Biochemist: The target is a bacterial YCII-related domain-containing protein, with this sequence: MKFLCIYKSSKPEGTPPTQREMAEMGKLIEESVKSGILISTEGCLPSAKGARVRLSSGKFTVTDGPFTESKEIVGGFALIRANSKEEAIEHTKDFLKIAGDGETEVRQIFEPTDFVAPGSEPNHESLVSQWTGESEED

The starting design is an 82-residue minibinder: GFRYVSVFRDPDDDRYLTILLYDEDGDLYDESRFRIDERLLNAKFFAVFGIVYVFVEDESVDEDKVREYFPEDVEFEVVYLN

Predicted complex (target, then binder):
Amino acid sequence: MKFLCIYKSSKPEGTPPTQREMAEMGKLIEESVKSGILISTEGCLPSAKGARVRLSSGKFTVTDGPFTESKEIVGGFALIRANSKEEAIEHTKDFLKIAGDGETEVRQIFEPTDFVAPGSEPNHESLVSQWTGESEED
Amino acid sequence: GFRYVSVFRDPDDDRYLTILLYDEDGDLYDESRFRIDERLLNAKFFAVFGIVYVFVEDESVDEDKVREYFPEDVEFEVVYLN
């Protein structure tokens, strides 16, 4: 199973990590790549470089950063492979102990095998109805 | 100094590595582009906490040579995949 893990930091943006935090994160990353749990990870630039785009009742609203009114701001994300949500949560706890105060939202990613009912061929019309406009490429 | 680092292969020629350094405001202040040693052509690069992790299958890769791709202030770690 794949999980999207979105880290939202409550620390001031641009807070530099300590030497200890860098060393501990390095060890976690190494272990996670070797075990196959870490697929990819990226960090965000400060929210001053970002924007929120909202569509509501056909109207777009664009709010430029910085997001100074937000208690927590997205700092980055990871894509991980785990055998269960529980395993993904335990890995996330290890990450948060190093990354610091905030929240990580852990979301299972929809995979192609989720289209096929176990032990039977799917009803083609039923699958098409459930699969309205969604593709594995989105 | 810098606060953020991004490392990626050039999308037009994956034999080249691009390294971007950003200040605390997120403004780009350094951009470097290097031809990758042939032993690193299959390497993966991850930037986390301002540290670049270099994952390689070839145990003959010398960390001192990898240092030459990164500015002095950029911390990196070579991880050997066996």

Where does it sit?

Structural biologist: Its strands and loops cover a largely hydrophobic site, including the target's helical Met22, Met25, Ile29 and Val33 and loop residues Pro17, Leu45 and Pro46. All structures and outcomes here are computed, not measured.

Biochemist: The first candidate is Asp27Thr, in a binder loop. What happens?

Structural biologist: Asp27 forms a salt bridge with target Lys49. The mutation is predicted to be neutral, so the start remains our working design. Threonine only grazes the lysine, suggesting that the bridge contributes little.

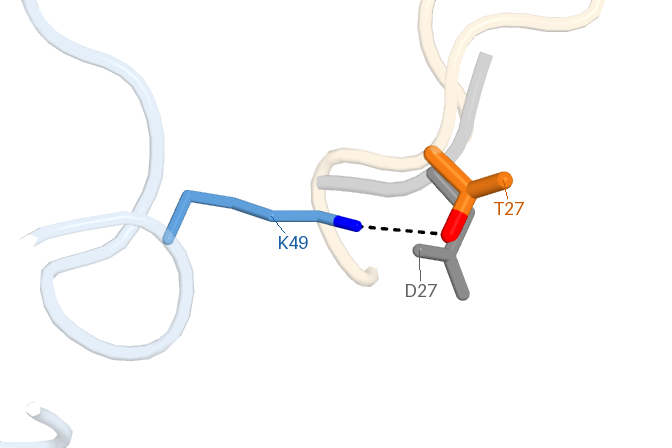
Asp27Thr beside target Lys49, with the old side chain gray, the new one orange and the target blue. Throughout, dashed lines are the polar contacts of just the one model drawn; the text follows the consensus of the predictions, so the two can differ.

Biochemist: What about Phe49Leu, in another loop?

Structural biologist: Phe49 rests against target Pro17, Met25 and Ala99. Leucine is computed to make no real difference and isn't kept. It trades the Ala99 contact for target Met22, perhaps an even hydrophobic exchange.

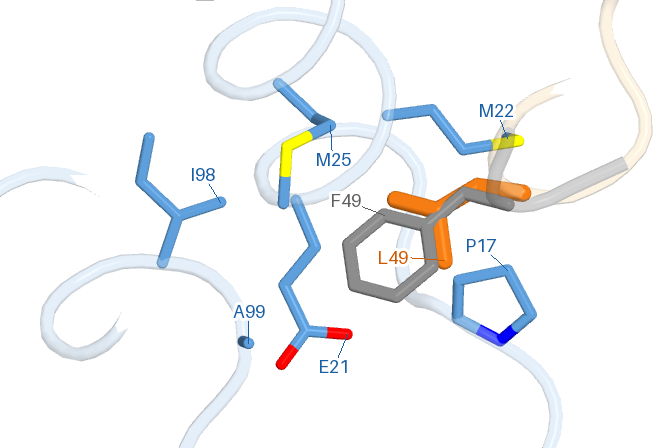
Phe49Leu among target Pro17, Met22, Met25 and Ala99.

Biochemist: And Tyr4Phe + Phe46Trp + Tyr53Ala, all on strands?

Structural biologist: Tyr4 touches target Leu45 and Pro46, and Phe46 lies along target Leu38 through Thr41. Tyr53 contacts target Gly26 and Ile29, hydrogen-bonding to the glycine's backbone. The combination is predicted to be strongly deleterious and is dropped. No reliable pose emerges, so the contacts can't tell us why.

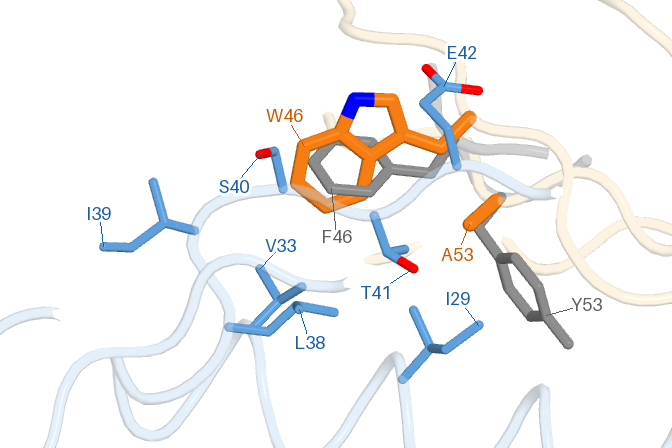
Phe46Trp + Tyr53Ala near target Ile29, Val33 and Leu38 through Glu42.

Biochemist: How does Phe49Trp fare?

Structural biologist: We start again from phenylalanine against target Pro17, Met25 and Ala99. Tryptophan is computed to be strongly favorable and enters the working design. It retains those partners and adds target Glu21, Met22 and Ile98, while the binder shifts and its Val48 leaves target Met25. The larger indole ring probably fills this mostly nonpolar patch more completely than phenylalanine or leucine.

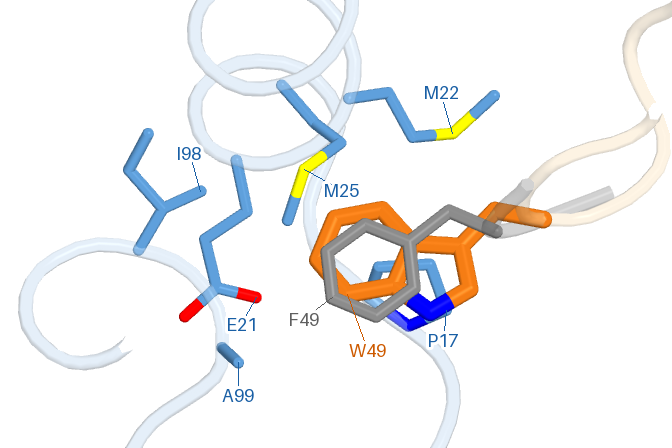
Phe49Trp among target Pro17, Glu21, Met22, Met25, Ile98 and Ala99.

Biochemist: What comes of Tyr4Phe + Gly26Asp + Asp27Tyr?

Structural biologist: Tyr4 sits on target Leu45 and Pro46, binder Gly26 skims those two and target Lys49, and Asp27 pairs with that lysine. This set is computed to be highly unfavorable and isn't adopted. In the altered pose, Phe4 loses Pro46 and the salt bridge disappears, although Asp26 gains Pro46 and a backbone hydrogen bond to Lys49. The losses may outweigh the gains, but no mutation is isolated.

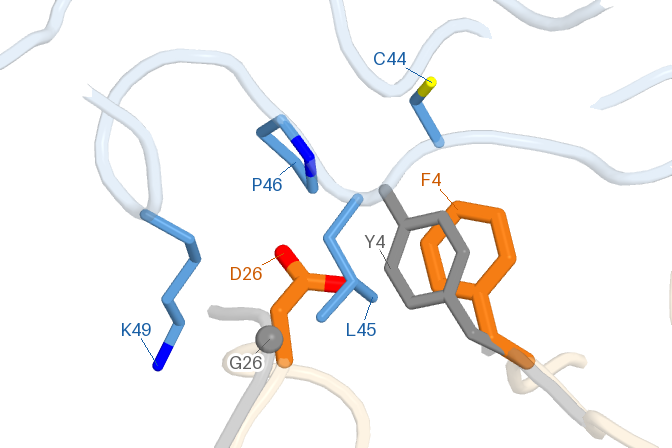
Tyr4Phe + Gly26Asp beside target Leu45, Pro46 and Lys49.

Biochemist: And Arg3Thr + Ser6Asn + Trp49Phe?

Structural biologist: On the first strand, Arg3 leans on target Pro16 and Ser6 has no stable partner; Trp49 occupies its patch. The candidate is predicted to be strongly deleterious, leaving the working design unchanged. The binder moves, Thr3 loses Pro16, Asn6 hardly reaches target Glu42, and Phe49 gives up target Glu21, Met22 and Ile98. Given the earlier single mutation, losing tryptophan probably explains much of this.

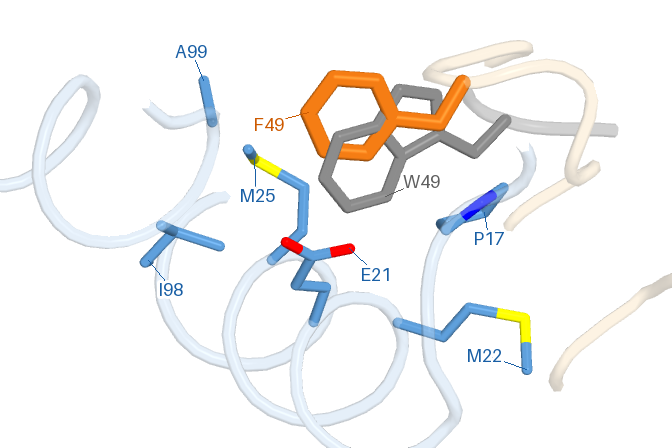
Trp49Phe among target Pro17, Glu21, Met22, Met25, Ile98 and Ala99.

Biochemist: What about Arg3Asn + Asp25Glu + Tyr53Ala?

Structural biologist: Arg3 contacts target Pro16, loop residue Asp25 brushes target Pro46 and Lys49, and Tyr53 covers target Gly26 and Ile29. Together the mutations are computed to be unfavorable and are set aside. Glu25 stays marginal, while Asn3 and Ala53 lose their partners as the pose adjusts. A helical glycine leaves room for a ring that alanine presumably cannot replace, though the arginine's loss could matter too.

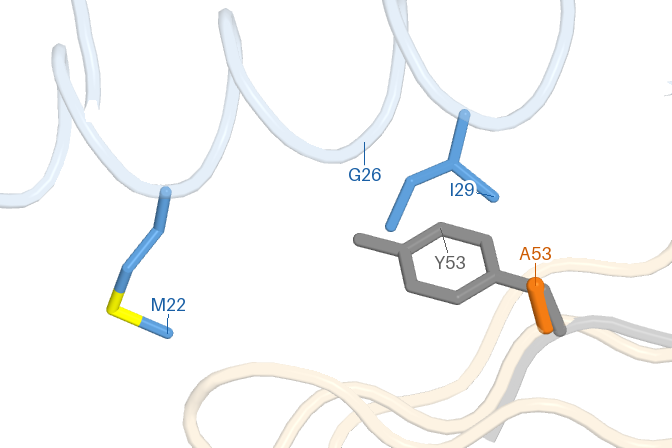
Tyr53Ala opposite target Met22, Gly26 and Ile29.

Biochemist: What does Ile51Leu do?

Structural biologist: Ile51, on the fifth strand, presses against target Met22. Leucine is predicted to be deleterious, so isoleucine stays. The new side chain scarcely reaches the methionine. Since the two are equal in size, the position of the branch probably matters.

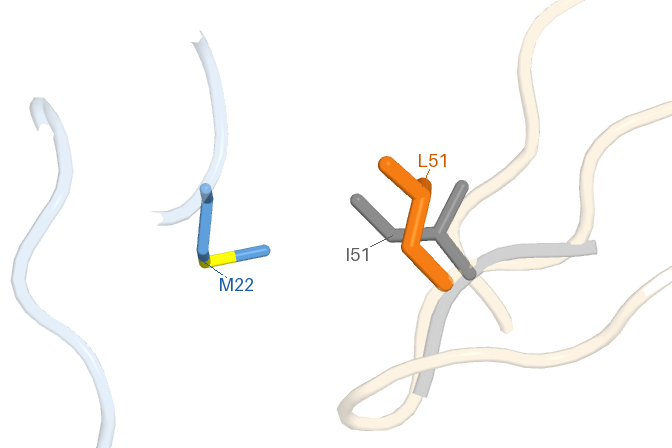
Ile51Leu beside target Met22.

Biochemist: And Trp49Gln?

Structural biologist: Trp49 spans target Pro17, Glu21, Met22, Met25, Ile98 and Ala99. Replacing it is computed to be highly unfavorable, and tryptophan is retained. The binder repositions, with glutamine holding only Pro17. A smaller, polar side chain seems poorly suited to covering this surface.

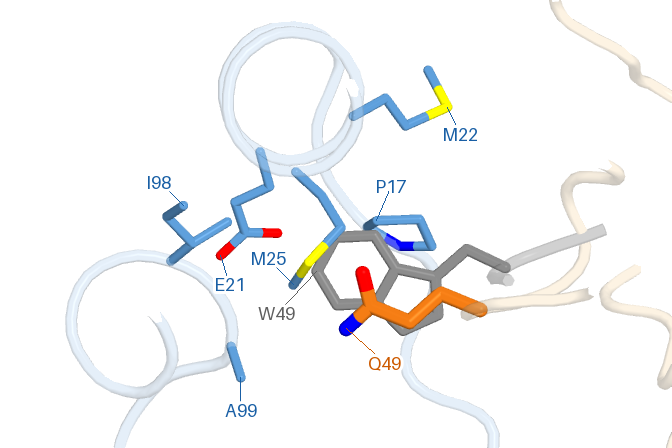
Trp49Gln among target Pro17, Met22, Met25 and Ile98.

Biochemist: How about Glu77Lys, on the sixth strand?

Structural biologist: Glu77 lies near target Glu30, putting two negative charges together. The reversal is predicted to be beneficial and joins the working design. Lys77 makes no persistent contact in this model, so relief of repulsion is the likeliest explanation.

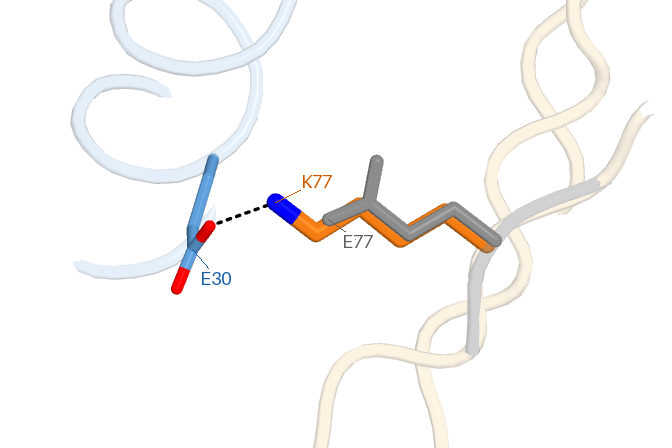
Glu77Lys near target Glu30.

Biochemist: What happens with Phe2Tyr + Phe55Met + Leu81Gln?

Structural biologist: Phe55, on the fifth strand, touches target Ile29, Glu30 and Val33. Near the binder's ends, Phe2 has no stable partner and Leu81 rests on target Lys34. The trio is computed to be favorable, and all three carry forward. Tyr2 remains unengaged, Met55 keeps only Val33, and Gln81 grazes Val33 and Lys34. As the pose changes, binder Phe46 exchanges target Ser40 for Ile29, and binder Val79 gains Val33. The sheet may settle better against the helix, but no single mutation can take credit.

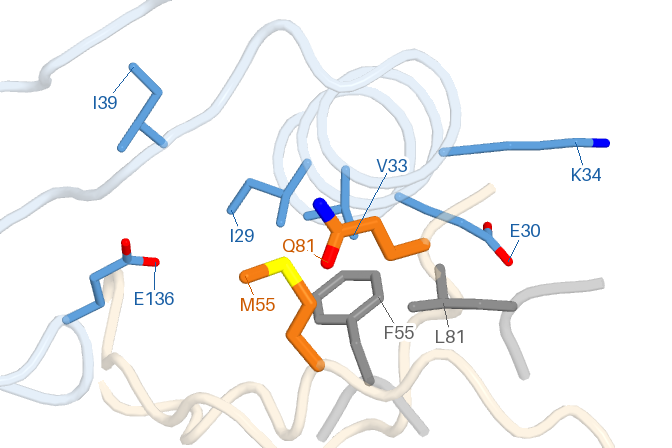
Phe55Met + Leu81Gln near target Ile29, Glu30, Val33 and Lys34.

Biochemist: And Arg3Asn + Gly26Trp + Met55Phe?

Structural biologist: Arg3 meets target Pro16, binder Gly26 skims target Leu45, Pro46 and Lys49, and Met55 touches target Val33. This candidate is predicted to be strongly deleterious and is discarded. Trp26 lies against Leu45 and Pro46 with a backbone hydrogen bond to Lys49, and Phe55 regains its former partners. But Asn3 disengages and the binder shifts, its Tyr4 losing target Pro46 and its Phe46 trading target Ile29 and Thr41 for Ser40. Local gains may come at the expense of overall fit, though the cause isn't isolated.

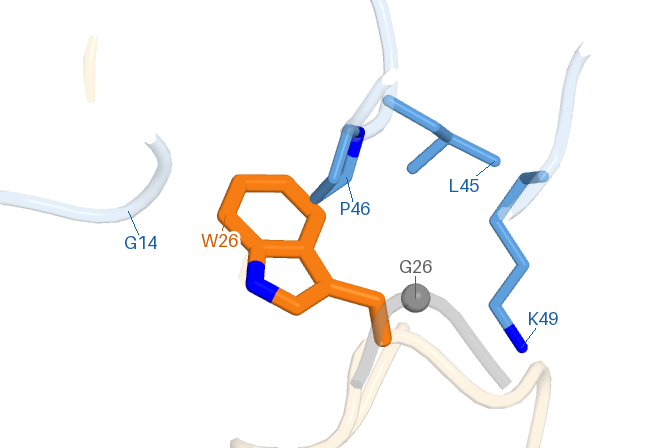
Gly26Trp near target Gly14, Leu45, Pro46 and Lys49.

Biochemist: What about Glu57Tyr?

Structural biologist: Glu57 is a loop residue without a lasting target contact. The mutation is predicted to be neutral and isn't kept. Tyrosine finds no partner either, probably because the target is too distant.

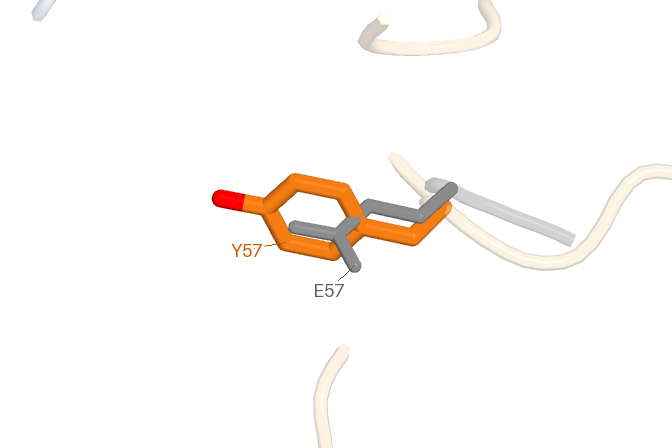
Glu57Tyr, with no target residue close enough to draw.

Biochemist: And Leu41Ile?

Structural biologist: Binder Leu41 sits in a loop away from the interface. The swap is computed to be neutral, so leucine remains. Isoleucine is equally unengaged, and branching seems unimportant here.

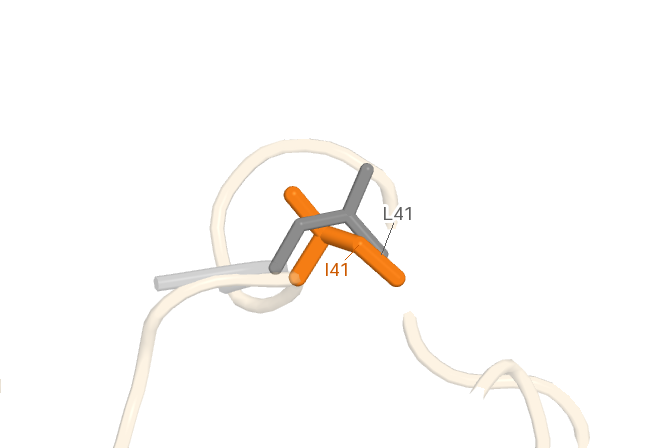
Leu41Ile, with no target residue nearby.

Biochemist: How does Arg39Lys fare?

Structural biologist: Arg39, also in a loop, has no regular target partner. Lysine is predicted to be neutral and isn't adopted. It preserves the charge and adds no contact, which likely explains the result.

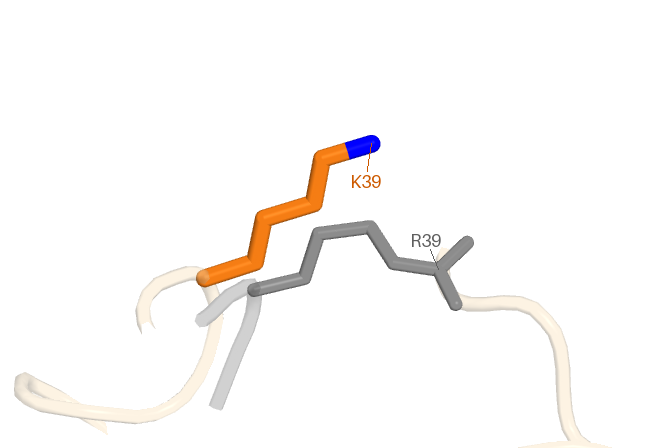
Arg39Lys, with no target residue in view.

Biochemist: What does Asp73Glu do?

Structural biologist: Asp73 lies in a loop clear of the target. The effect is computed to be negligible, and the working design stands. One extra methylene apparently brings the acid no new partner.

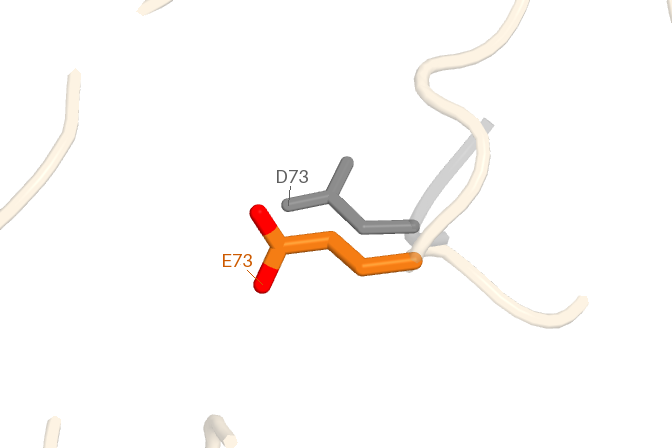
Asp73Glu, with no target residue within drawing range.

Biochemist: And Phe45Tyr?

Structural biologist: Binder Phe45, on the fourth strand, just brushes target Glu136. Tyrosine is predicted to be neutral and is left out. It holds no stable contact, so its hydroxyl seems to add nothing.

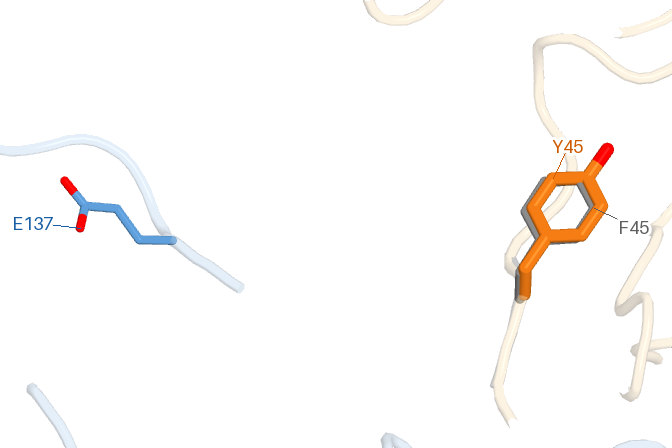
Phe45Tyr near target Glu137.

Biochemist: Which design is best overall?

Structural biologist: The one carrying Phe2Tyr + Phe49Trp + Phe55Met + Glu77Lys + Leu81Gln: GYRYVSVFRDPDDDRYLTILLYDEDGDLYDESRFRIDERLLNAKFFAVWGIVYVMVEDESVDEDKVREYFPEDVEFKVVYQN

Relative to the start, that set is computed to be strongly favorable. The interface is confidently modelled, and Lys77 now forms a salt bridge with target Glu30.

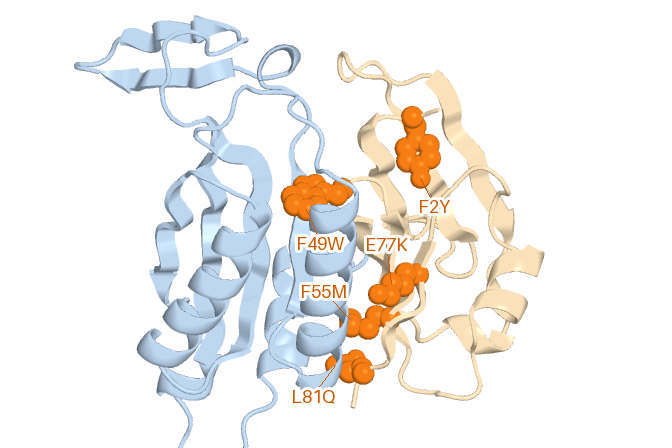
The final complex, with the target pale blue, the binder pale orange and side chains that differ from the start as orange spheres.

Biochemist: So what does this target want from a binder?

Structural biologist: The predictions most clearly favor tryptophan at binder position 49, spread across the patch around target Met22 and Met25; phenylalanine, leucine and glutamine all cover less. They prefer isoleucine to leucine at 51, and lysine to glutamate at 77, opposite target Glu30. Methionine at 55 is favored in company with Tyr2 and Gln81.

They also support keeping the binder's Arg3 against target Pro16, its aromatic Tyr4, Phe46 and Tyr53, and its small Gly26, although that evidence comes only from combined mutations. The Asp27 salt bridge looks dispensable, and mutations in distant loops offer little. Above all, the predictions argue against shrinking the tryptophan, loosening the packing on target Met22, or placing an acid beside target Glu30.